Point mutations in a nanobody directed at a DUF3168 protein

The target is a DUF3168 domain-containing protein from Pseudomonadota.

Target sequence: MSAERSFHAALLAGLRAGLGAQVNAIVQGPSATAAAPYVELGELLAGDWSTKDAAGRELRSLVLIRDGSDVPDRAQALGDAAEAALSSLGPALGDWRLVSLVLIRRRLVRERPGWLVLLEHRARLLAG

Starting nanobody (VHH) binder, numbered sequentially: QVQLVESGGGLVQAGGSLRLSCAASGITLDDYINAWYRQDPGKQRALVARIITELLKKYDDSVKGRFTISRDNAKNTVHLQMNSLKPEDTAVYYCNALDLGGETEYWGQGTQVTVSS

Predicted structure:
Amino acid sequence: MSAERSFHAALLAGLRAGLGAQVNAIVQGPSATAAAPYVELGELLAGDWSTKDAAGRELRSLVLIRDGSDVPDRAQALGDAAEAALSSLGPALGDWRLVSLVLIRRRLVRERPGWLVLLEHRARLLAG
Amino acid sequence: QVQLVESGGGLVQAGGSLRLSCAASGITLDDYINAWYRQDPGKQRALVARIITELLKKYDDSVKGRFTISRDNAKNTVHLQMNSLKPEDTAVYYCNALDLGGETEYWGQGTQVTVSS
């Protein structure tokens, strides 16, 4: 299984385990039917991170948390839970080892109605 | 003083391309939702493209696959690459910046795009 698919599966499983009881859905890509609050896995971008001796991938991921409240408090709490869930990933992801998972940026965005929390991470994986 | 200054508009034949640019001063565009809007005579401004991050962009259905929004944080500019232009794309195009909290919004003065058949 590719690094991308392994990491994507781990993200989904981790978010479901950490937030599944707190949200109405955890979806892959945009959803016209999910009711807030929900989590959306955004685009996953991959680049080469190979060493001389091992295949490696660098992945940029985006997790979106949407809540419909007028105040951002629940979206922020769900963001905290998502960060915690992601901090527990790995190190073994099938045929890949998660070397690092770093929060690049967390942003709170006003949507009308509601609020969006964006979590952007960088993951680095090596085969083996 | 915040300013958004558009450039790159003009007259082009159908099938051609234009690249619109918006240079910002007084704000850092990466801290904002950046967008391009268009306005037809007698109508309200309509969203053409929006960027929050390079991983999170939105396009009007009529321009998907033809237009690309991007941001250059080093130059503090946002761009709209307009390919395969059609006469229907003729409008005044406006650069827009909306703060992430949704409270403060800035507009450029607009740049005319005219696509002849």
């Amino acid at each position: 299984m590719s690094a991308e698919r392994s990491f994507h599966a781990a993200l989904l499983a981790g978010l479901r385990a950490g937030l599944g009881a707190q949200v109405n859905a955890i979806v892959q890509g945009p959803s016209a039917t999910a009711a807030a609050p929900y989590v959306e896995l955004g685009e996953l971008l991959a680049g080469d991170w190979s060493t001389k001796d091992a295949a490696g991938r660098e992945l940029r991921s985006l997790v979106l948390i949407r809540d419909g409240s007028d105040v951002p408090d629940r979206a922020q709490a769900l963001g905290d839970a998502a960060e915690a869930a992601l901090s527990s990933l790995g190190p073994a992801l099938g045929d890949w080892r998660l070397v690092s998972l770093v929060l690049i940026r967390r942003r709170l965005v006003r949507e009308r109605p509601g609020w969006l929390v964006l979590l952007e991470h960088r993951a680095r994986l090596l085969a083996g | 003083q915040v300013q958004l200054v558009e450039s790159g508009g003009g007259l082009v034949q159908a099938g051609g391309s234009l690249r619109l640019s918006c240079a910002a001063s007084g704000i850092t565009l990466d801290d904002y939702i950046n967008a391009w809007y268009r306005q037809d005579p007698g109508k309200q401004r309509a969203l053409v493209a929006r960027i929050i991050t390079e991983l999170l962009k939105k396009y009007d259905d009529s321009v998907k696959g033809r237009f690309t929004i991007s941001r250059d944080n080093a130059k503090n500019t946002v761009h709209l690459q307009m390919n395969s232009l059609k006469p229907e794309d003729t409008a005044v195009y406006y650069c827009n910046a909306l703060d992430l909290g949704g409270e403060t919004e800035y507009w450029g003065q607009g740049t005319q795009v005219t696509v002849s058949s």

All structures and effects on binding described here are computed, and none has been measured.

The first design introduces T53L into CDR2 of the starting binder, which serves as the initial template, and the modelled interface deteriorates sharply. Binder T53 only grazes target L62, R107 and L118, yet with leucine the binder can no longer be placed reliably. A larger, purely hydrophobic side chain may fit poorly here. The template is unchanged.

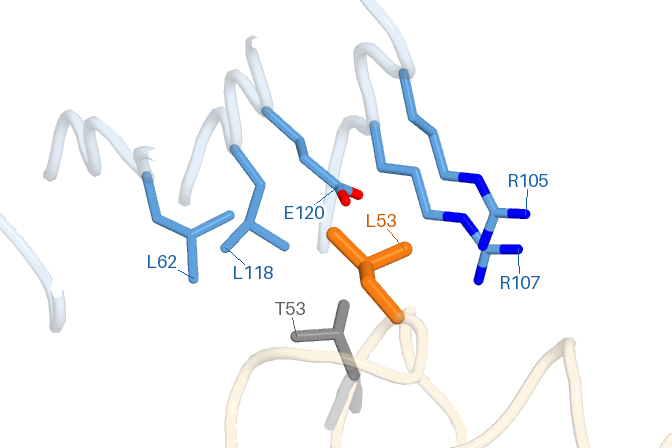
The T53L site, with the old side chain in gray, the new one in orange and target L62, R105, R107, L118 and E120 in blue. Each close-up shows one of several predicted models, with close polar atoms joined by dashes; the text counts only contacts that most of the models share.

The CDR1 mutation I33F is expected to hurt severely. Binder I33 makes only marginal contact with target V109, and the phenylalanine variant has no dependable binding geometry. The ring may be too bulky for its surroundings, although there are no new contacts to confirm this. I33 stays.

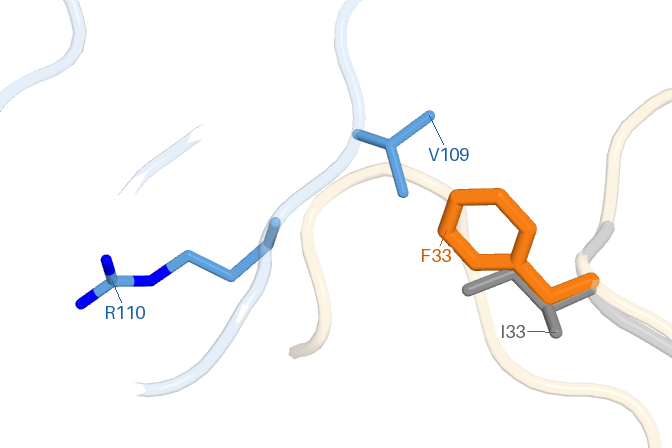
The I33F variant laid onto the earlier design's pose, with target V109 and R110.

With L100D in CDR3, the modelled interface improves. Binder L100 rests against target R107 and V109 and forms a backbone-to-backbone hydrogen bond with target R110. Aspartate preserves the V109 and R110 interactions and forms a salt bridge with R107, a charge match that probably explains the gain. Elsewhere, binder Y32 gains a backbone hydrogen bond to R107 as D30 loses one, and binder L56 leaves target L118. This design becomes the template.

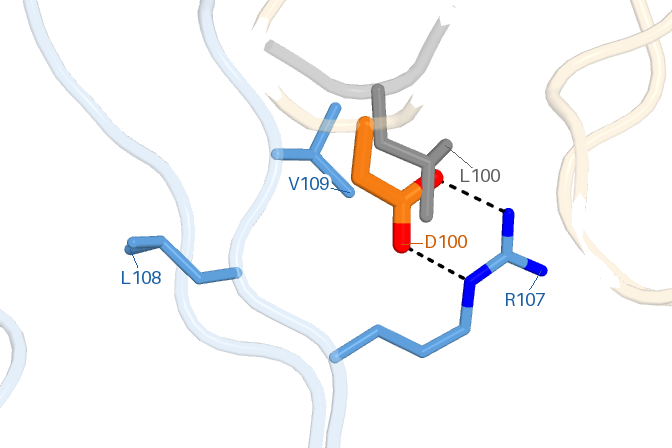
L100D beside target R107, L108 and V109.

T53N, in CDR2, leaves the modelled interface about as good as before. Binder T53, which in this template lies against target L118, gives way to an asparagine that hydrogen bonds to target E120, while binder L56 regains L118. The polar side chain appears to be accommodated without a net benefit, and the mutation is not retained.

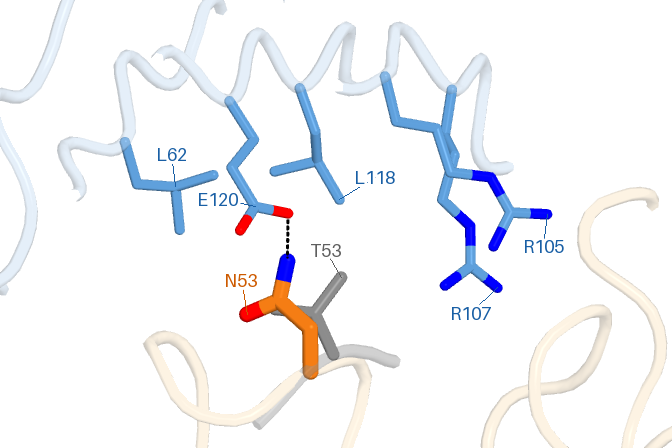
T53N among target L62, R105, R107, L118 and E120.

The neighbouring mutation E54D is expected to help. Binder E54 has no persistent partner, whereas D54 forms a salt bridge with target R60, despite also lying near the negative charge of target E120. The shorter, less flexible side chain plausibly holds its carboxylate in a better position for the arginine. E54D joins L100D in the template.

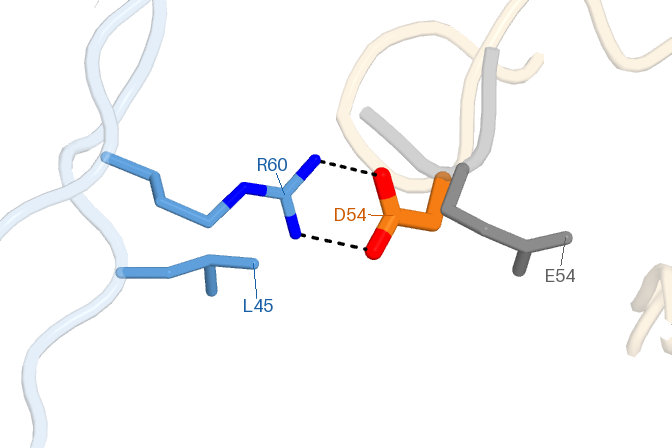
E54D with target L45 and R60.

In CDR1, Y32D is expected to make little difference. Binder residue 32 forms a backbone hydrogen bond to target R107 as either tyrosine or aspartate, and the new carboxylate finds no salt bridge. Simply adding an acid near an arginine thus seems insufficient. The template keeps Y32.

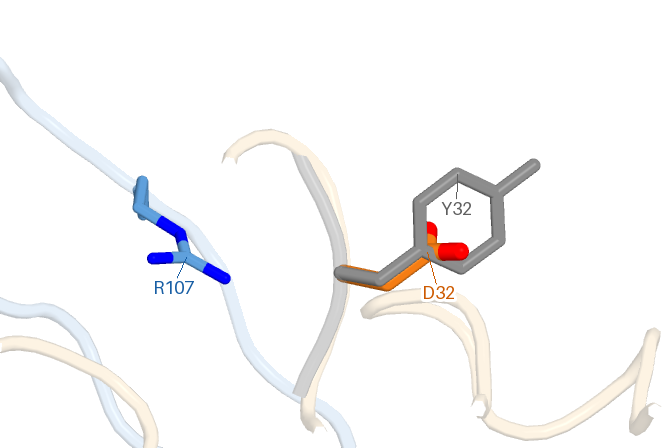
Y32D next to target R107.

The modelled interface holds level with L56N in CDR2. Binder L56 sits against target L64, while N56 contacts target L118 instead. Binder I52 also takes over from T53 against L118, and binder D30 recovers its backbone hydrogen bond to target R107. These exchanges appear to balance, suggesting that leucine is not essential here, but the template is left as it is.

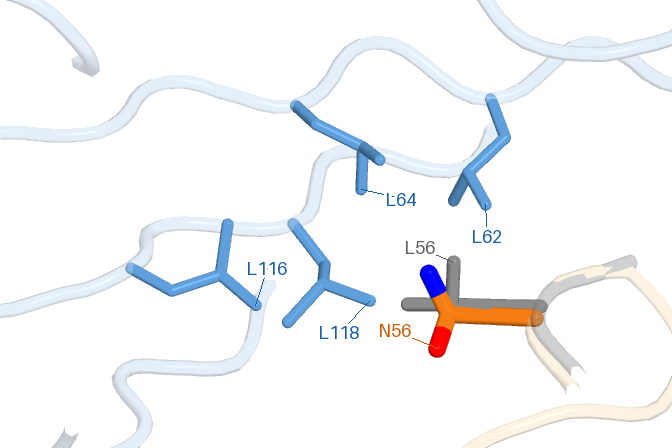
L56N with target L62, L64, L116 and L118.

T53H in CDR2 is expected neither to help nor to hurt. In place of threonine's contact with target L118, histidine lies against target L62 and E120 and hydrogen bonds to the latter, while binder I33 settles onto target V109. However, binder D54 loses both its salt bridge with target R60 and its unfavorable proximity to E120, and binder L55 loses contact with R60. The gains may offset the losses at R60. T53 remains.

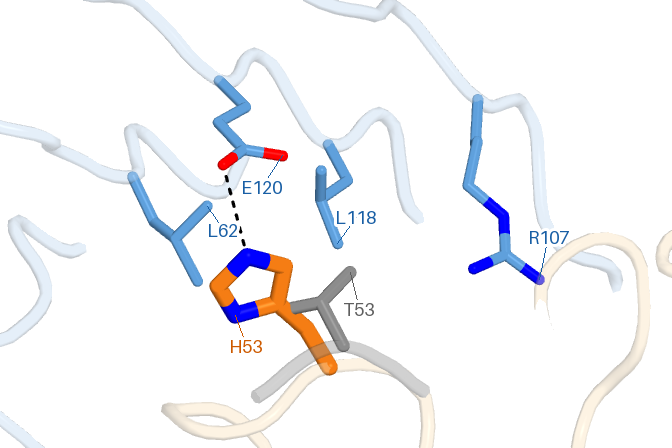
T53H alongside target L62, R107, L118 and E120.

When L55A is introduced into CDR2, the modelled interface deteriorates. Binder L55 nestles among target L45, R60, L62 and E120, whereas alanine only brushes target E43 and L62. Binder D54 also loses its salt bridge with R60 and is no longer close to E120. Leucine probably both covers this hydrophobic patch and steadies the adjacent aspartate, and it stays in the template.

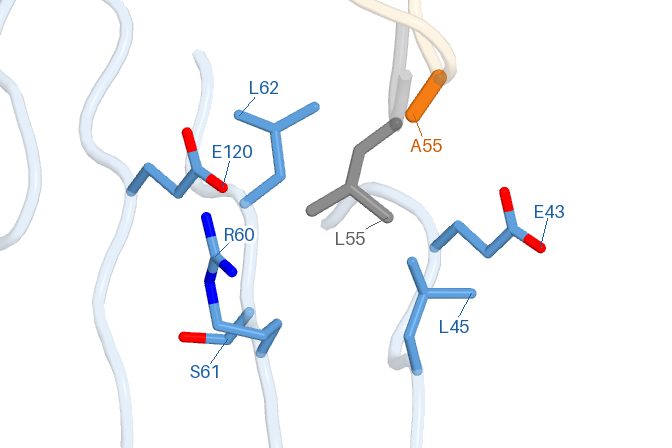
L55A with target E43, L45, R60, S61, L62 and E120.

The design carrying G101L in CDR3 improves the modelled interface. Binder G101 has only glancing contact with target R110, and leucine makes similarly faint contact with target L108, R110, R112 and W115, while binder T53 loses its packing against target L118. These contacts do not clearly explain the gain, though replacing glycine may restrict the loop to a useful shape. G101L is carried forward with E54D and L100D.

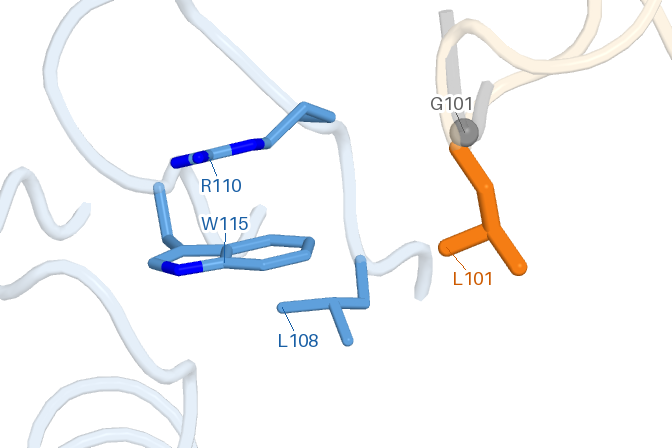
G101L near target L108, R110 and W115.

I33P in CDR1 is expected to hurt greatly. Proline, like isoleucine, merely skims target R107 and V109. Elsewhere, the template's salt bridge between binder D31 and target R105 is lost, and binder G102 gains a backbone hydrogen bond to target R112. Taken with I33F, this suggests that I33 supports the shape of CDR1 more than it engages the target. The mutation is discarded.

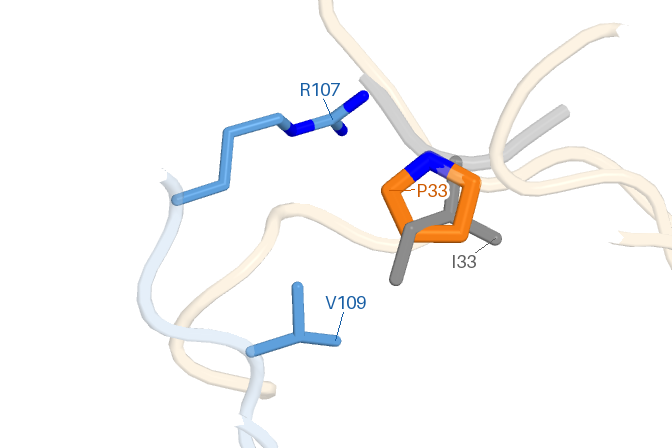
I33P with target R107 and V109.

With G102D in CDR3, the modelled interface deteriorates markedly. Binder G102 lies at the fringe of target R110 and R112, but aspartate makes no lasting contact with either. Target R105 loses its backbone hydrogen bond with binder D30 and its salt bridge with D31, and now lies near the like charge of binder framework residue R71. The backbone hydrogen bond from binder I52 to target R107 also disappears. New hydrogen bonds from binder D31 to R107 and from binder D100 to the R110 backbone apparently fail to compensate. Glycine may permit a loop conformation on which the wider interface depends, and it is retained.

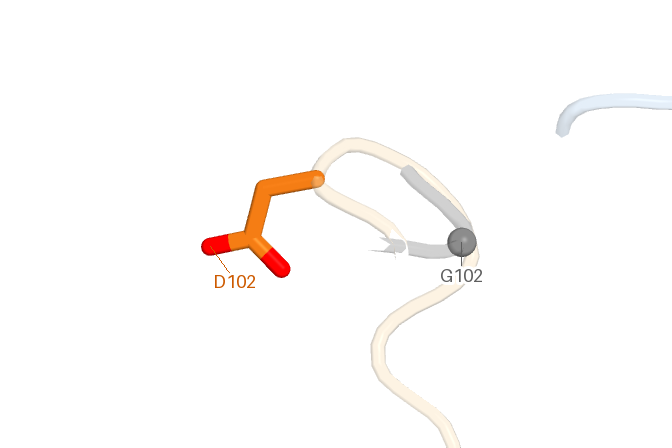
G102D, with the old binder laid onto the new pose and no target residue close enough to be drawn.

The CDR2 mutation D54Y is expected to hurt. Tyrosine leans on target L45 and removes the like charge near target E120, but gives up the salt bridge with target R60. Binder L55 also loses contact with R60, and binder L56 with target L62. The new packing seems a poor exchange for these interactions, and the template keeps D54.

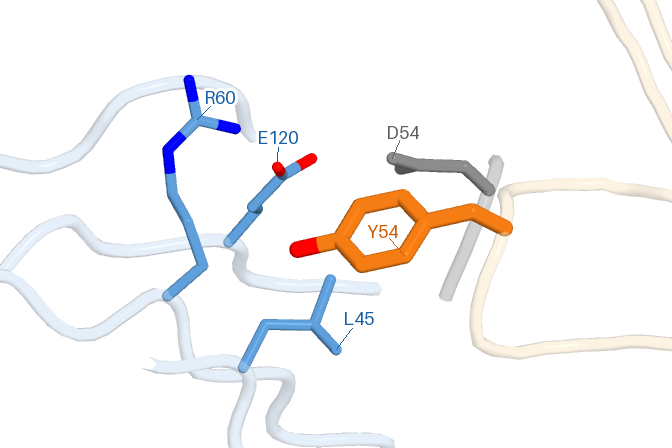
D54Y beside target L45, R60 and E120.

I52V, also in CDR2, has no appreciable effect on the modelled interface. Both binder residues form the backbone hydrogen bond to target R107, which is presumably indifferent to shortening a branched side chain by one carbon. The mutation is not adopted.

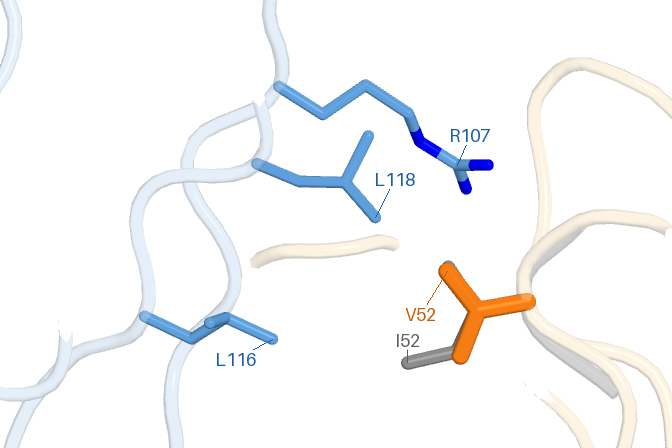
I52V with target R107, L116 and L118.

The modelled interface deteriorates with L55I in the same loop. Isoleucine maintains the binder's contacts with target L45 and L62 but lacks leucine's contact with target R60. Since the two side chains are the same size and alanine also falls short, the site appears to favor both the bulk of leucine and its branching farther from the backbone. L55 stays.

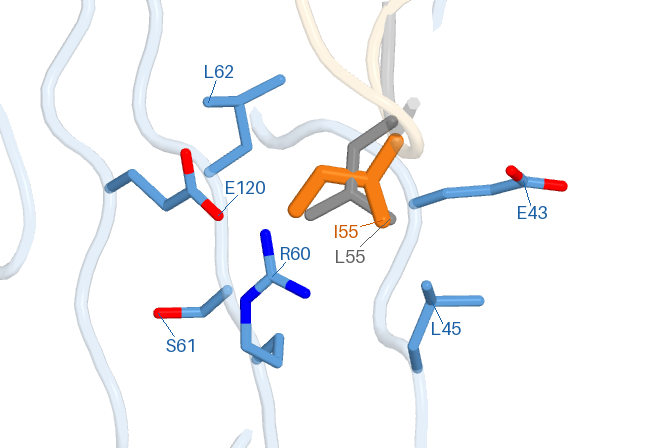
L55I among target E43, L45, R60, S61, L62 and E120.

In CDR3, D100I is expected to hurt substantially. Binder D100 provides a salt bridge with target R107, packing against V109 and a backbone hydrogen bond with R110, whereas isoleucine yields no trustworthy model of the complex. The lost charge probably contributes, and because the original leucine did support a defined pose, branching next to the backbone may add to the cost. The template is unchanged.

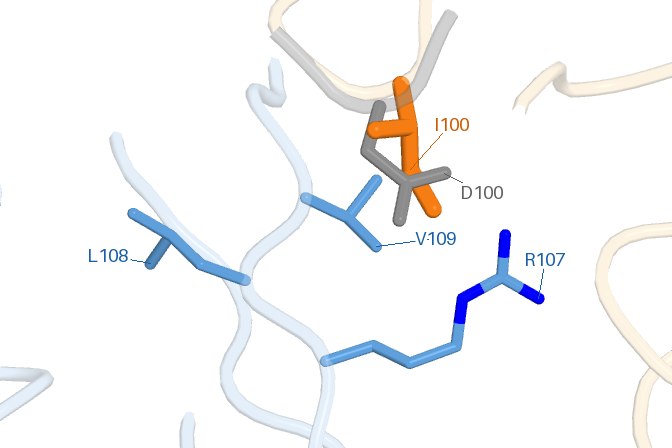
D100I with target R107, L108 and V109.

With D100N at the same position, the modelled interface deteriorates, though less than with isoleucine. Asparagine preserves the interactions with target V109 and R110, but the salt bridge with target R107 becomes a hydrogen bond. As asparagine and aspartate have nearly the same shape, the comparison points to the negative charge itself as the advantage. D100 is kept.

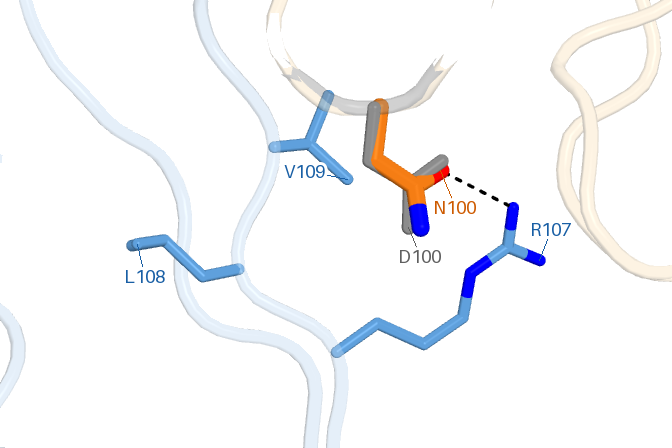
D100N alongside target R107, L108 and V109.

The CDR1 mutation Y32Q is expected to be neutral. Glutamine, like tyrosine and aspartate, maintains the binder's backbone hydrogen bond to target R107, supporting the view that this position acts through its main chain. Y32 remains in the template.

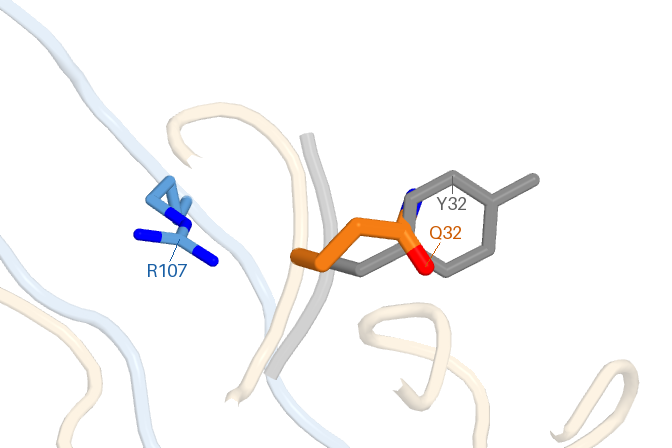
Y32Q next to target R107.

The best design overall combines E54D, L100D and G101L. Its modelled interface is greatly improved over that of the starting nanobody and is predicted with confidence.

Final sequence: QVQLVESGGGLVQAGGSLRLSCAASGITLDDYINAWYRQDPGKQRALVARIITDLLKKYDDSVKGRFTISRDNAKNTVHLQMNSLKPEDTAVYYCNALDDLGETEYWGQGTQVTVSS

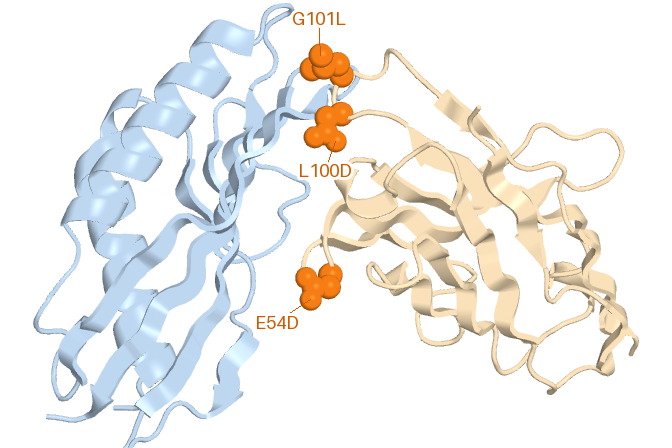
The whole final complex, with the target in pale blue, the binder in pale orange and the side chains changed by E54D, L100D and G101L as orange spheres.

The predictions favor a binder that meets the arginines on the target's strands with well-placed acids. Binder D100 pairs with target R107, binder D54 with target R60, and binder D30 and D31 with target R105. Aspartate is preferred over leucine, isoleucine and asparagine at position 100, and over glutamate and tyrosine at position 54. Leucine is favored at binder position 55, where it covers target L45, R60 and L62, and over glycine at position 101, for less evident reasons. Backbone hydrogen bonds tie binder residues 32 and 52 to target R107 and binder residue 100 to target R110.

There is some latitude in the binder, as position 32 accepts aspartate or glutamine, 52 accepts valine, 53 accepts asparagine or histidine, and 56 accepts asparagine, all without predicted gain. The predictions argue against removing the charge at 54 or 100 or shrinking or reshaping L55, and most strongly against leucine at 53, phenylalanine or proline at 33, isoleucine at 100 and aspartate in place of G102.